# Fitting a nanobody to a head-tail adaptor protein

A loop tryptophan beside a patch of strands marks this site on the target, a head-tail adaptor protein from Streptomycetaceae. None of these binders has been made or tested; all structures and binding effects are predictions.

Target sequence: MALFNDQIEIHRAPLVTDDYGKHRDWDNATVVWSGRGAGVPYRRTEKPDEATRETSVRRATCYLPGDVAVDSADRILFQGRAWSPEGDAWKWKLGSRQYTMLNVRTVTK

Starting nanobody: QVQLVESGGGMVQPGGSLRLSCAASGFTFSNQVIHWVRRAPGKGPEWVSTILVTPDNTYYADSVKGRFTISRDNAKNTLYLQMNSLKPEDTALYYCAKGRTQFEFEIEKFPYWGQGTQVTVSS

A model of the two together, with the target as the first chain:
Amino acid sequence: MALFNDQIEIHRAPLVTDDYGKHRDWDNATVVWSGRGAGVPYRRTEKPDEATRETSVRRATCYLPGDVAVDSADRILFQGRAWSPEGDAWKWKLGSRQYTMLNVRTVTK
Amino acid sequence: QVQLVESGGGMVQPGGSLRLSCAASGFTFSNQVIHWVRRAPGKGPEWVSTILVTPDNTYYADSVKGRFTISRDNAKNTLYLQMNSLKPEDTALYYCAKGRTQFEFEIEKFPYWGQGTQVTVSS
Repeated sequence: MALFNDQIEIHRAPLVTDDYGKHRDWDNATVVWSGRGAGVPYRRTEKPDEATRETSVRRATCYLPGDVAVDSADRILFQGRAWSPEGDAWKWKLGSRQYTMLNVRTVTK
Repeated sequence: QVQLVESGGGMVQPGGSLRLSCAASGFTFSNQVIHWVRRAPGKGPEWVSTILVTPDNTYYADSVKGRFTISRDNAKNTLYLQMNSLKPEDTALYYCAKGRTQFEFEIEKFPYWGQGTQVTVSS
């Protein structure tokens, strides 16, 4: 079992529609969850476009205590990096405790 | 226009303490990730500490853990670095710095820096 030693923040920005289309307004983002959890890196599964384009992309499984609502457009900060969700979050029990889990990849820009 | 202004540096003896301040303006301070970086004579920039938007979410370089404490006061738009048990190796020009967004952590790419405040630790 991994120790929950990572300090984690989840940021969410409002969706704004303007003359240039829909986008997230990160200047007005809020922290929707923070706490101690675990980010556990893993080796990526080979994808053709990633194999040809990105050598610096990192992936992790993020374990958050409790029932945490994560939006696919959220950004997660831990281990000195910004991360984006990759796929849907799911729930997992370890003993009597519930966790929210999600796969994440680095925000390269 | 983003402004960061450091203050609180000075000369202290080994084992002494200083508290640095960084006054911020020109951006929404409360939702930004801010860093302390130092540059010792003849060396490149060295990351010292980072504070996330949630003030309890703090990170430290191994060389300063347990001695330095980063904090922020969002009401005053001010970042702090409390430096205790100072050593001669802590002698440096100390900067506060930020990325373009709250999601940038690579200090060599930061566009916004203060002018720095000098900390000198010697007998």

Numbering is sequential along each chain, not an antibody scheme. The binder's CDR2 loop lies along target E9, while CDR3 reaches target H11, W26 and L77. Each variant modifies the current lead, the best design so far.

## The CDR2 and CDR3 contacts

Binder T54 hydrogen-bonds to target E9 and S34, and binder F105 rests on target L77, G80 and R81. True or false: T to L at position 54 with F to E at position 105 costs binding?

Prediction: True, binding falls. No reliable placement emerges. Losing a hydroxyl or putting charge beside a leucine could each be responsible.

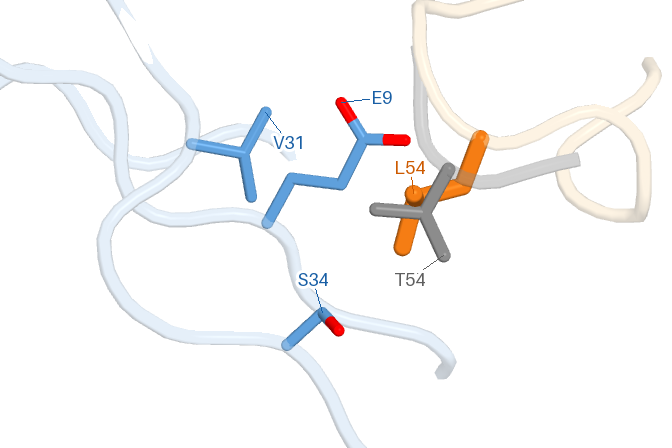
T to L at position 54, with the old side chain gray, the new orange, and target E9, V31 and S34 blue. These views use one predicted model apiece and draw its polar contacts as dashes; only those that persist from model to model count as bonds in the text.

Binder Q102 hydrogen-bonds to the backbone of target W26. Is Q to I at position 102 bad news for binding?

Prediction: Yes, binding suffers badly. The complex becomes uncertain, perhaps because isoleucine's side chain cannot make that bond.

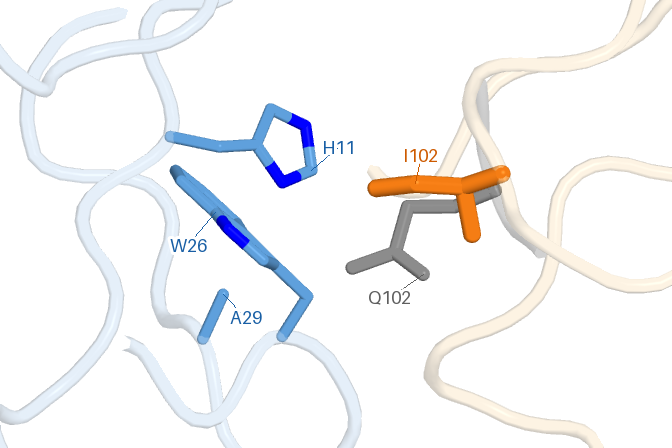
Q to I at position 102, near target H11, W26 and A29.

Binder K109 has no lasting target contact. Does K to Y at position 109 give a tighter or looser binder?

Prediction: Tighter, and this becomes the current lead. The tyrosine lies against the target's own K109, plausibly replacing charge repulsion with useful packing.

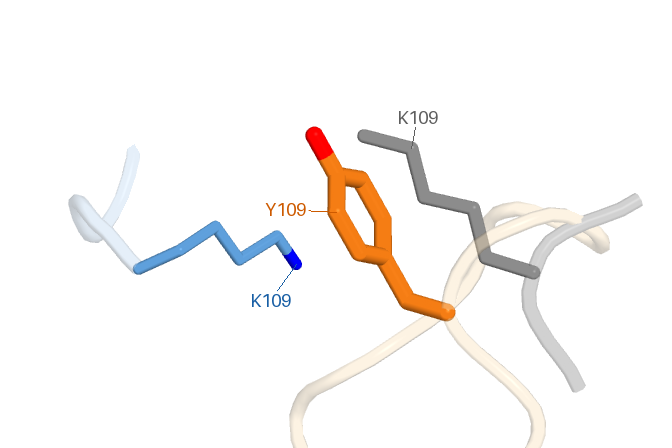
K to Y at binder position 109, beside target K109.

Binder Q102 still holds the target's W26 backbone. Is Q to Y at position 102 beneficial, detrimental or neutral?

Prediction: Strongly detrimental. No dependable arrangement appears; a rigid ring probably cannot place its polar group where glutamine does.

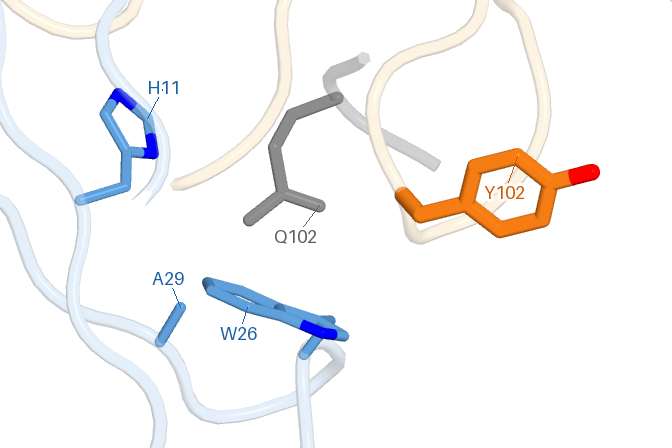
Q to Y at position 102, overlaid on the earlier pose with target H11, W26 and A29.

Binder Y59 meets target Q79 and G80, while binder F103 nestles among target H11, W26, R75, L77 and A82. Does Y to W at position 59 with F to Y at position 103 hurt or help?

Prediction: It helps, and both substitutions carry forward. W59 bonds to the target's Q7 backbone and covers L77, F78 and G80. Y103 keeps the pocket contacts and adds a hydrogen bond to target H11. This variant alone cannot divide the credit.

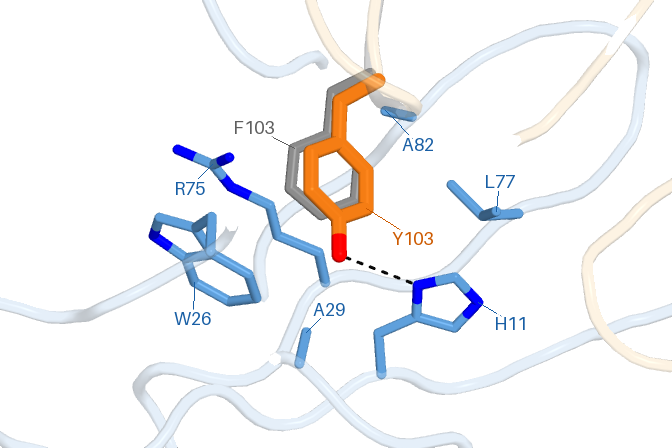
F to Y at position 103, among target H11, W26, R75 and L77.

## Along the target's backbone and strands

In this lead, binder Q102 retains its bond to target W26. Does Q to I at position 102 leave affinity intact?

Prediction: No, affinity drops sharply. Isoleucine only grazes target H11, and binder N31 loses its bond to target D27, suggesting that glutamine steadies the hold on this loop.

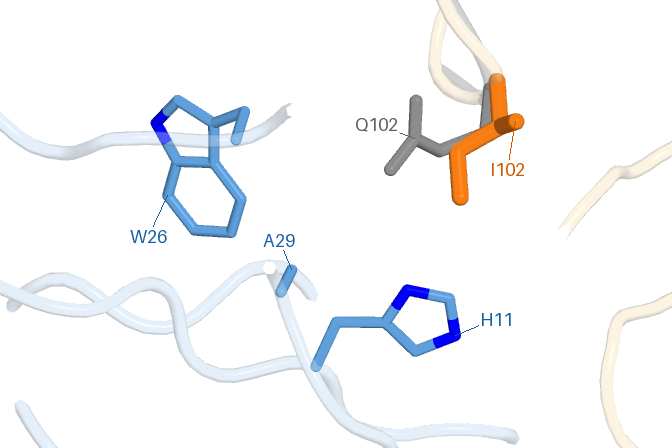
Q to I at position 102, beside target H11, W26 and A29.

Binder T54 bonds to target E9 through both backbone and side chain. True or false: T to P at position 54 costs binding?

Prediction: True, and heavily. The binder cannot be placed reliably. Proline lacks both the backbone NH and the hydroxyl, the likely donors to E9.

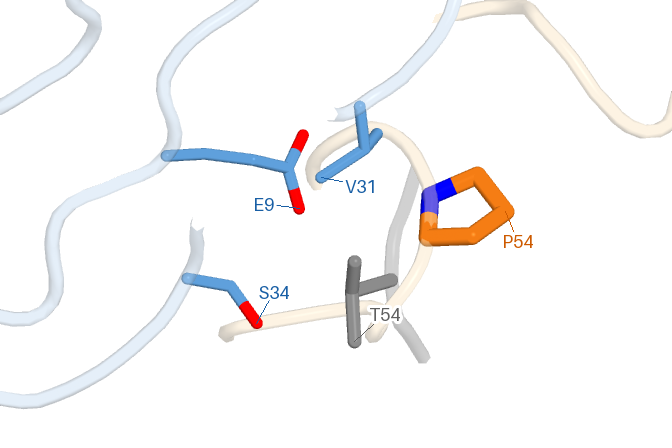
T to P at position 54, overlaid on the earlier pose with target E9, V31 and S34.

Binder Y103 fills its pocket and bonds to target H11. Is Y to F at position 103 bad news?

Prediction: Yes, binding suffers greatly. Phenylalanine keeps the packing, but the H11 bond disappears, as does binder W59's bond to target Q7. This single change points to the hydroxyl's value.

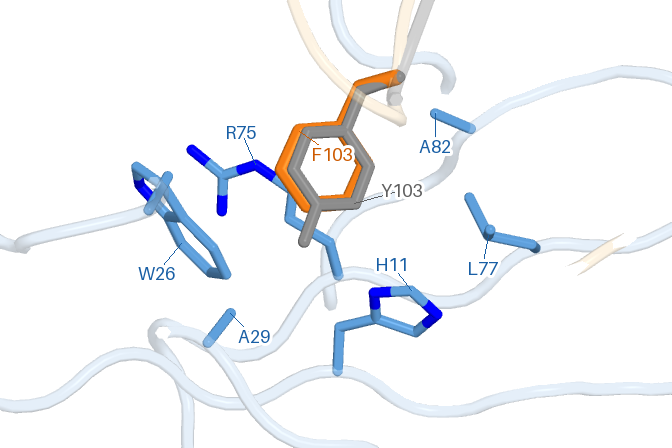
Y to F at position 103, among target H11, W26, R75 and L77.

## The far side of CDR3

Binder E106 forms a salt bridge with target K109. Is the variant with E to D at position 106 tighter or looser?

Prediction: Neither; affinity about matches the current lead, which keeps E106. The shorter aspartate makes no persistent contact, so that bridge probably contributes little.

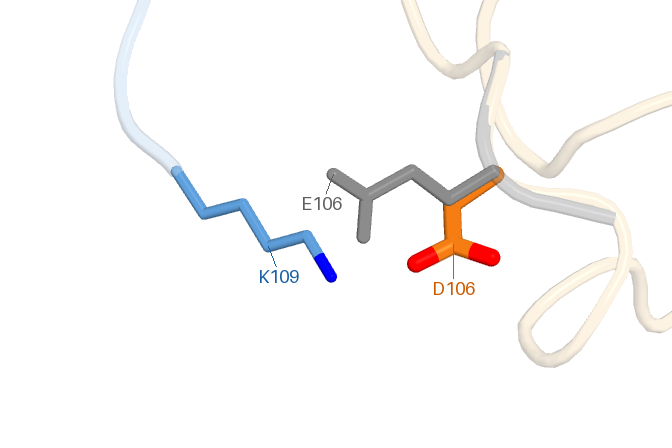
E to D at position 106, near target K109.

Binder F105 lies across target L77, G80, R81 and A82. Which label fits F to L at position 105: beneficial, detrimental or neutral?

Prediction: Beneficial, giving a new lead. Leucine covers the same residues, and binder E106 gains a salt bridge with target R81. The smaller hydrophobe may let the loop settle better.

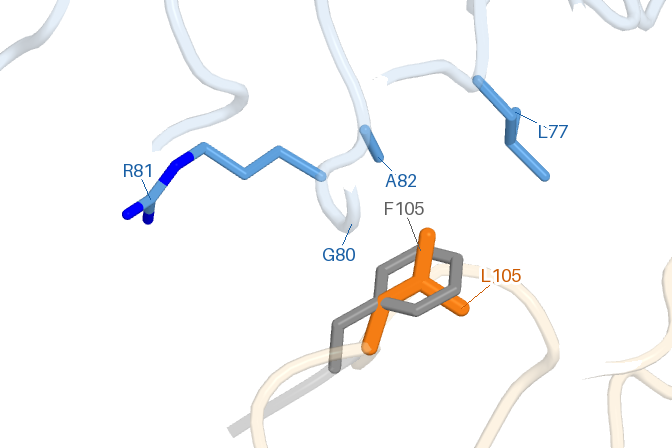
F to L at position 105, against target L77, G80, R81 and A82.

## Around the target's H11

Binder V53 touches target H11 and V31, and its backbone bonds to target E9. Does V to W at position 53 hurt or help?

Prediction: It hurts severely. No trustworthy complex results, probably because the indole is too bulky for valine's space.

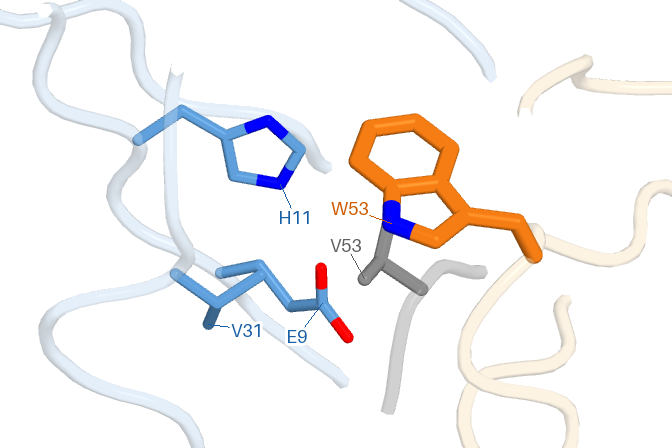
V to W at position 53, near target E9, H11 and V31.

Binder Q102 remains bonded to the target's W26 backbone. Does Q to Y at position 102 leave this lead's affinity intact?

Prediction: No, it falls steeply. The ring contacts target H11, W26 and A29, but the backbone bond vanishes and binder Y103 loses target H11 and R75. The new ring seems to displace its neighbour.

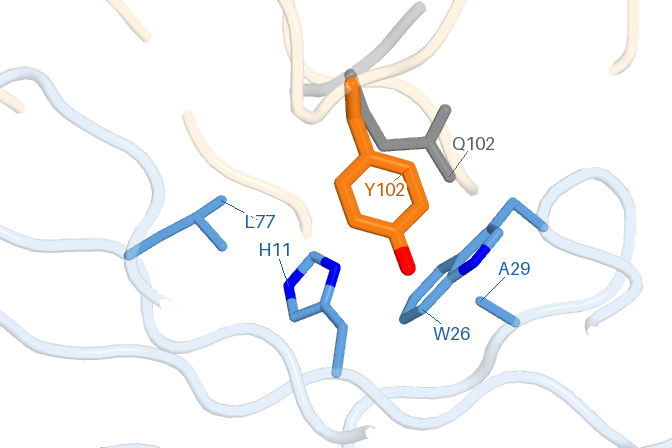
Q to Y at position 102, with target H11, W26, A29 and L77.

Binder T54 bonds to target E9, and binder Y103 to target H11. True or false: T to K at position 54 with Y to D at position 103 costs binding?

Prediction: True, by a wide margin. K54 keeps the backbone bond to E9 but not the side-chain one. D103 forms a salt bridge with target R75 and abandons the rest of the pocket. Either loss could matter.

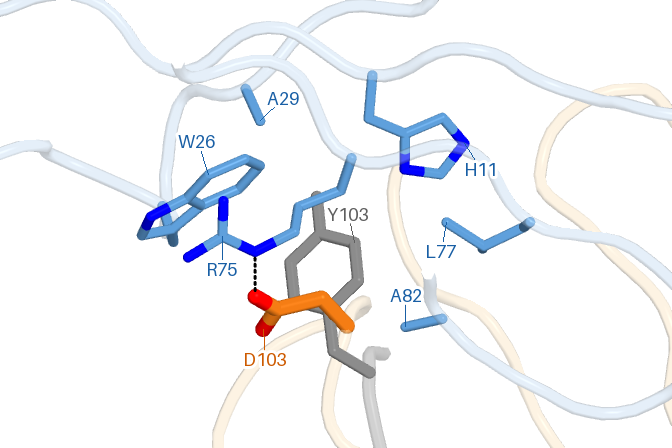
Y to D at position 103, among target H11, W26, R75 and L77.

## The aromatic contacts

With L105 in place, binder Y103 still bonds to target H11. Is Y to F at position 103 bad news here?

Prediction: Yes, binding suffers. The packing survives, as does binder W59's bond to target Q7, strengthening the inference that the H11 bond itself matters.

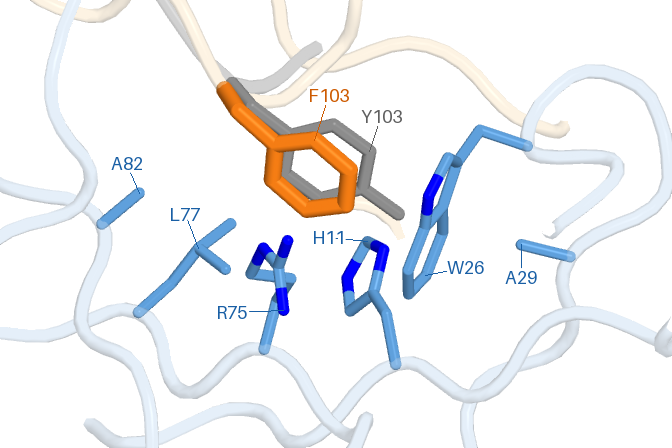
Y to F at position 103, with target H11, W26, R75 and A82.

Binder W59 bonds to the target's Q7 backbone and covers L77, F78 and G80. Does W to Y at position 59 make binding tighter or looser?

Prediction: Looser. Tyrosine bonds to the target's Q7 and Q79 backbones but leaves L77 and F78. The indole's broader hydrophobic contact appears to be worth more than the added bond.

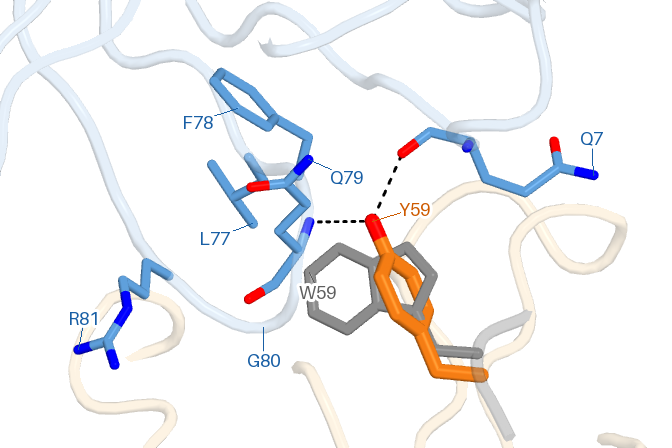
W to Y at position 59, near target Q7, L77, F78 and Q79.

Binder D56 only brushes target Q7, while binder Y103 occupies the H11 pocket. Is D to Y at position 56 with Y to H at position 103 beneficial, detrimental or neutral?

Prediction: Detrimental. Y56 finds no stable partner, and binder V53 loses target H11. Yet H103 keeps the packing and bonds to target H11 and R75, so the contacts do not clearly explain the decline.

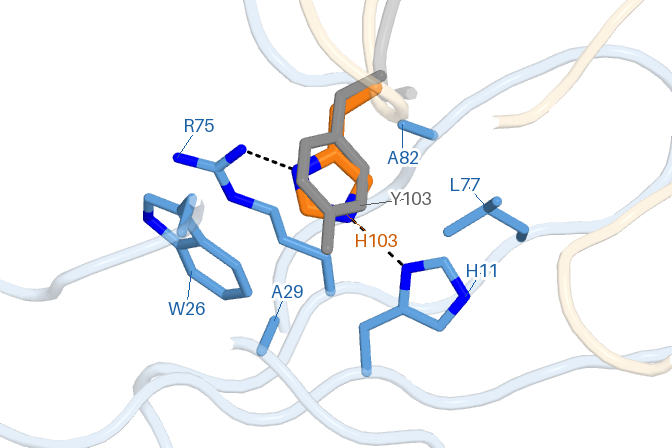
Y to H at position 103, among target H11, W26, R75 and L77.

Binder Y103 touches target H11, W26, R75, L77 and A82. Does Y to E at position 103 leave affinity intact?

Prediction: No, it plunges. Glutamate makes only a salt bridge with target R75, apparently a poor trade for a ring that fills the pocket.

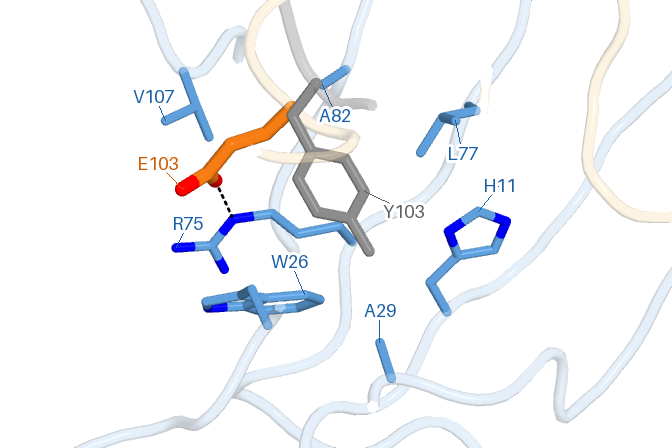
Y to E at position 103, with target H11, W26, R75 and L77.

## The whole interface

The best design combines Y to W at position 59, F to Y at position 103, F to L at position 105 and K to Y at position 109. It is predicted to bind far better than the start, with a confidently modelled interface.

Final sequence: QVQLVESGGGMVQPGGSLRLSCAASGFTFSNQVIHWVRRAPGKGPEWVSTILVTPDNTWYADSVKGRFTISRDNAKNTLYLQMNSLKPEDTALYYCAKGRTQYELEIEYFPYWGQGTQVTVSS

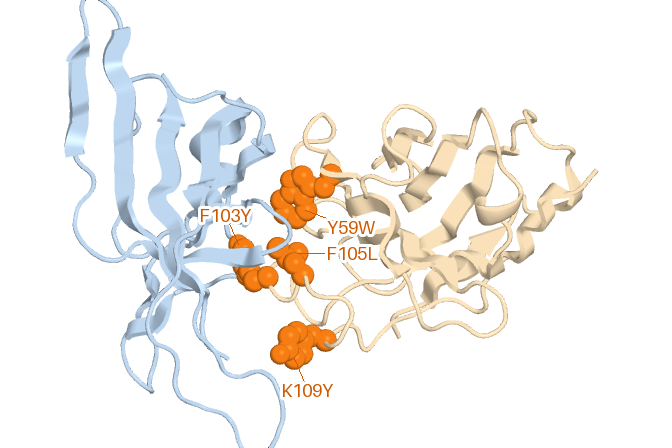
The final complex, with the target pale blue, the binder pale orange and the changed side chains as orange spheres.

In the binder's CDR3, the predictions favor glutamine at 102 for the target's W26 backbone, and tyrosine at 103 to fill the pocket and bond to target H11. They prefer leucine to phenylalanine at 105 and tyrosine to lysine at 109, while 106 tolerates either acid in the one comparison made.

In CDR2, they favor compact valine at 53 and threonine at 54, both bonding to target E9, and tryptophan at 59 over target L77 and F78.

They argue against bulk at 53, proline at 54, isoleucine or tyrosine at 102, and trading the ring at 103 for an acid, even one that gains a salt bridge.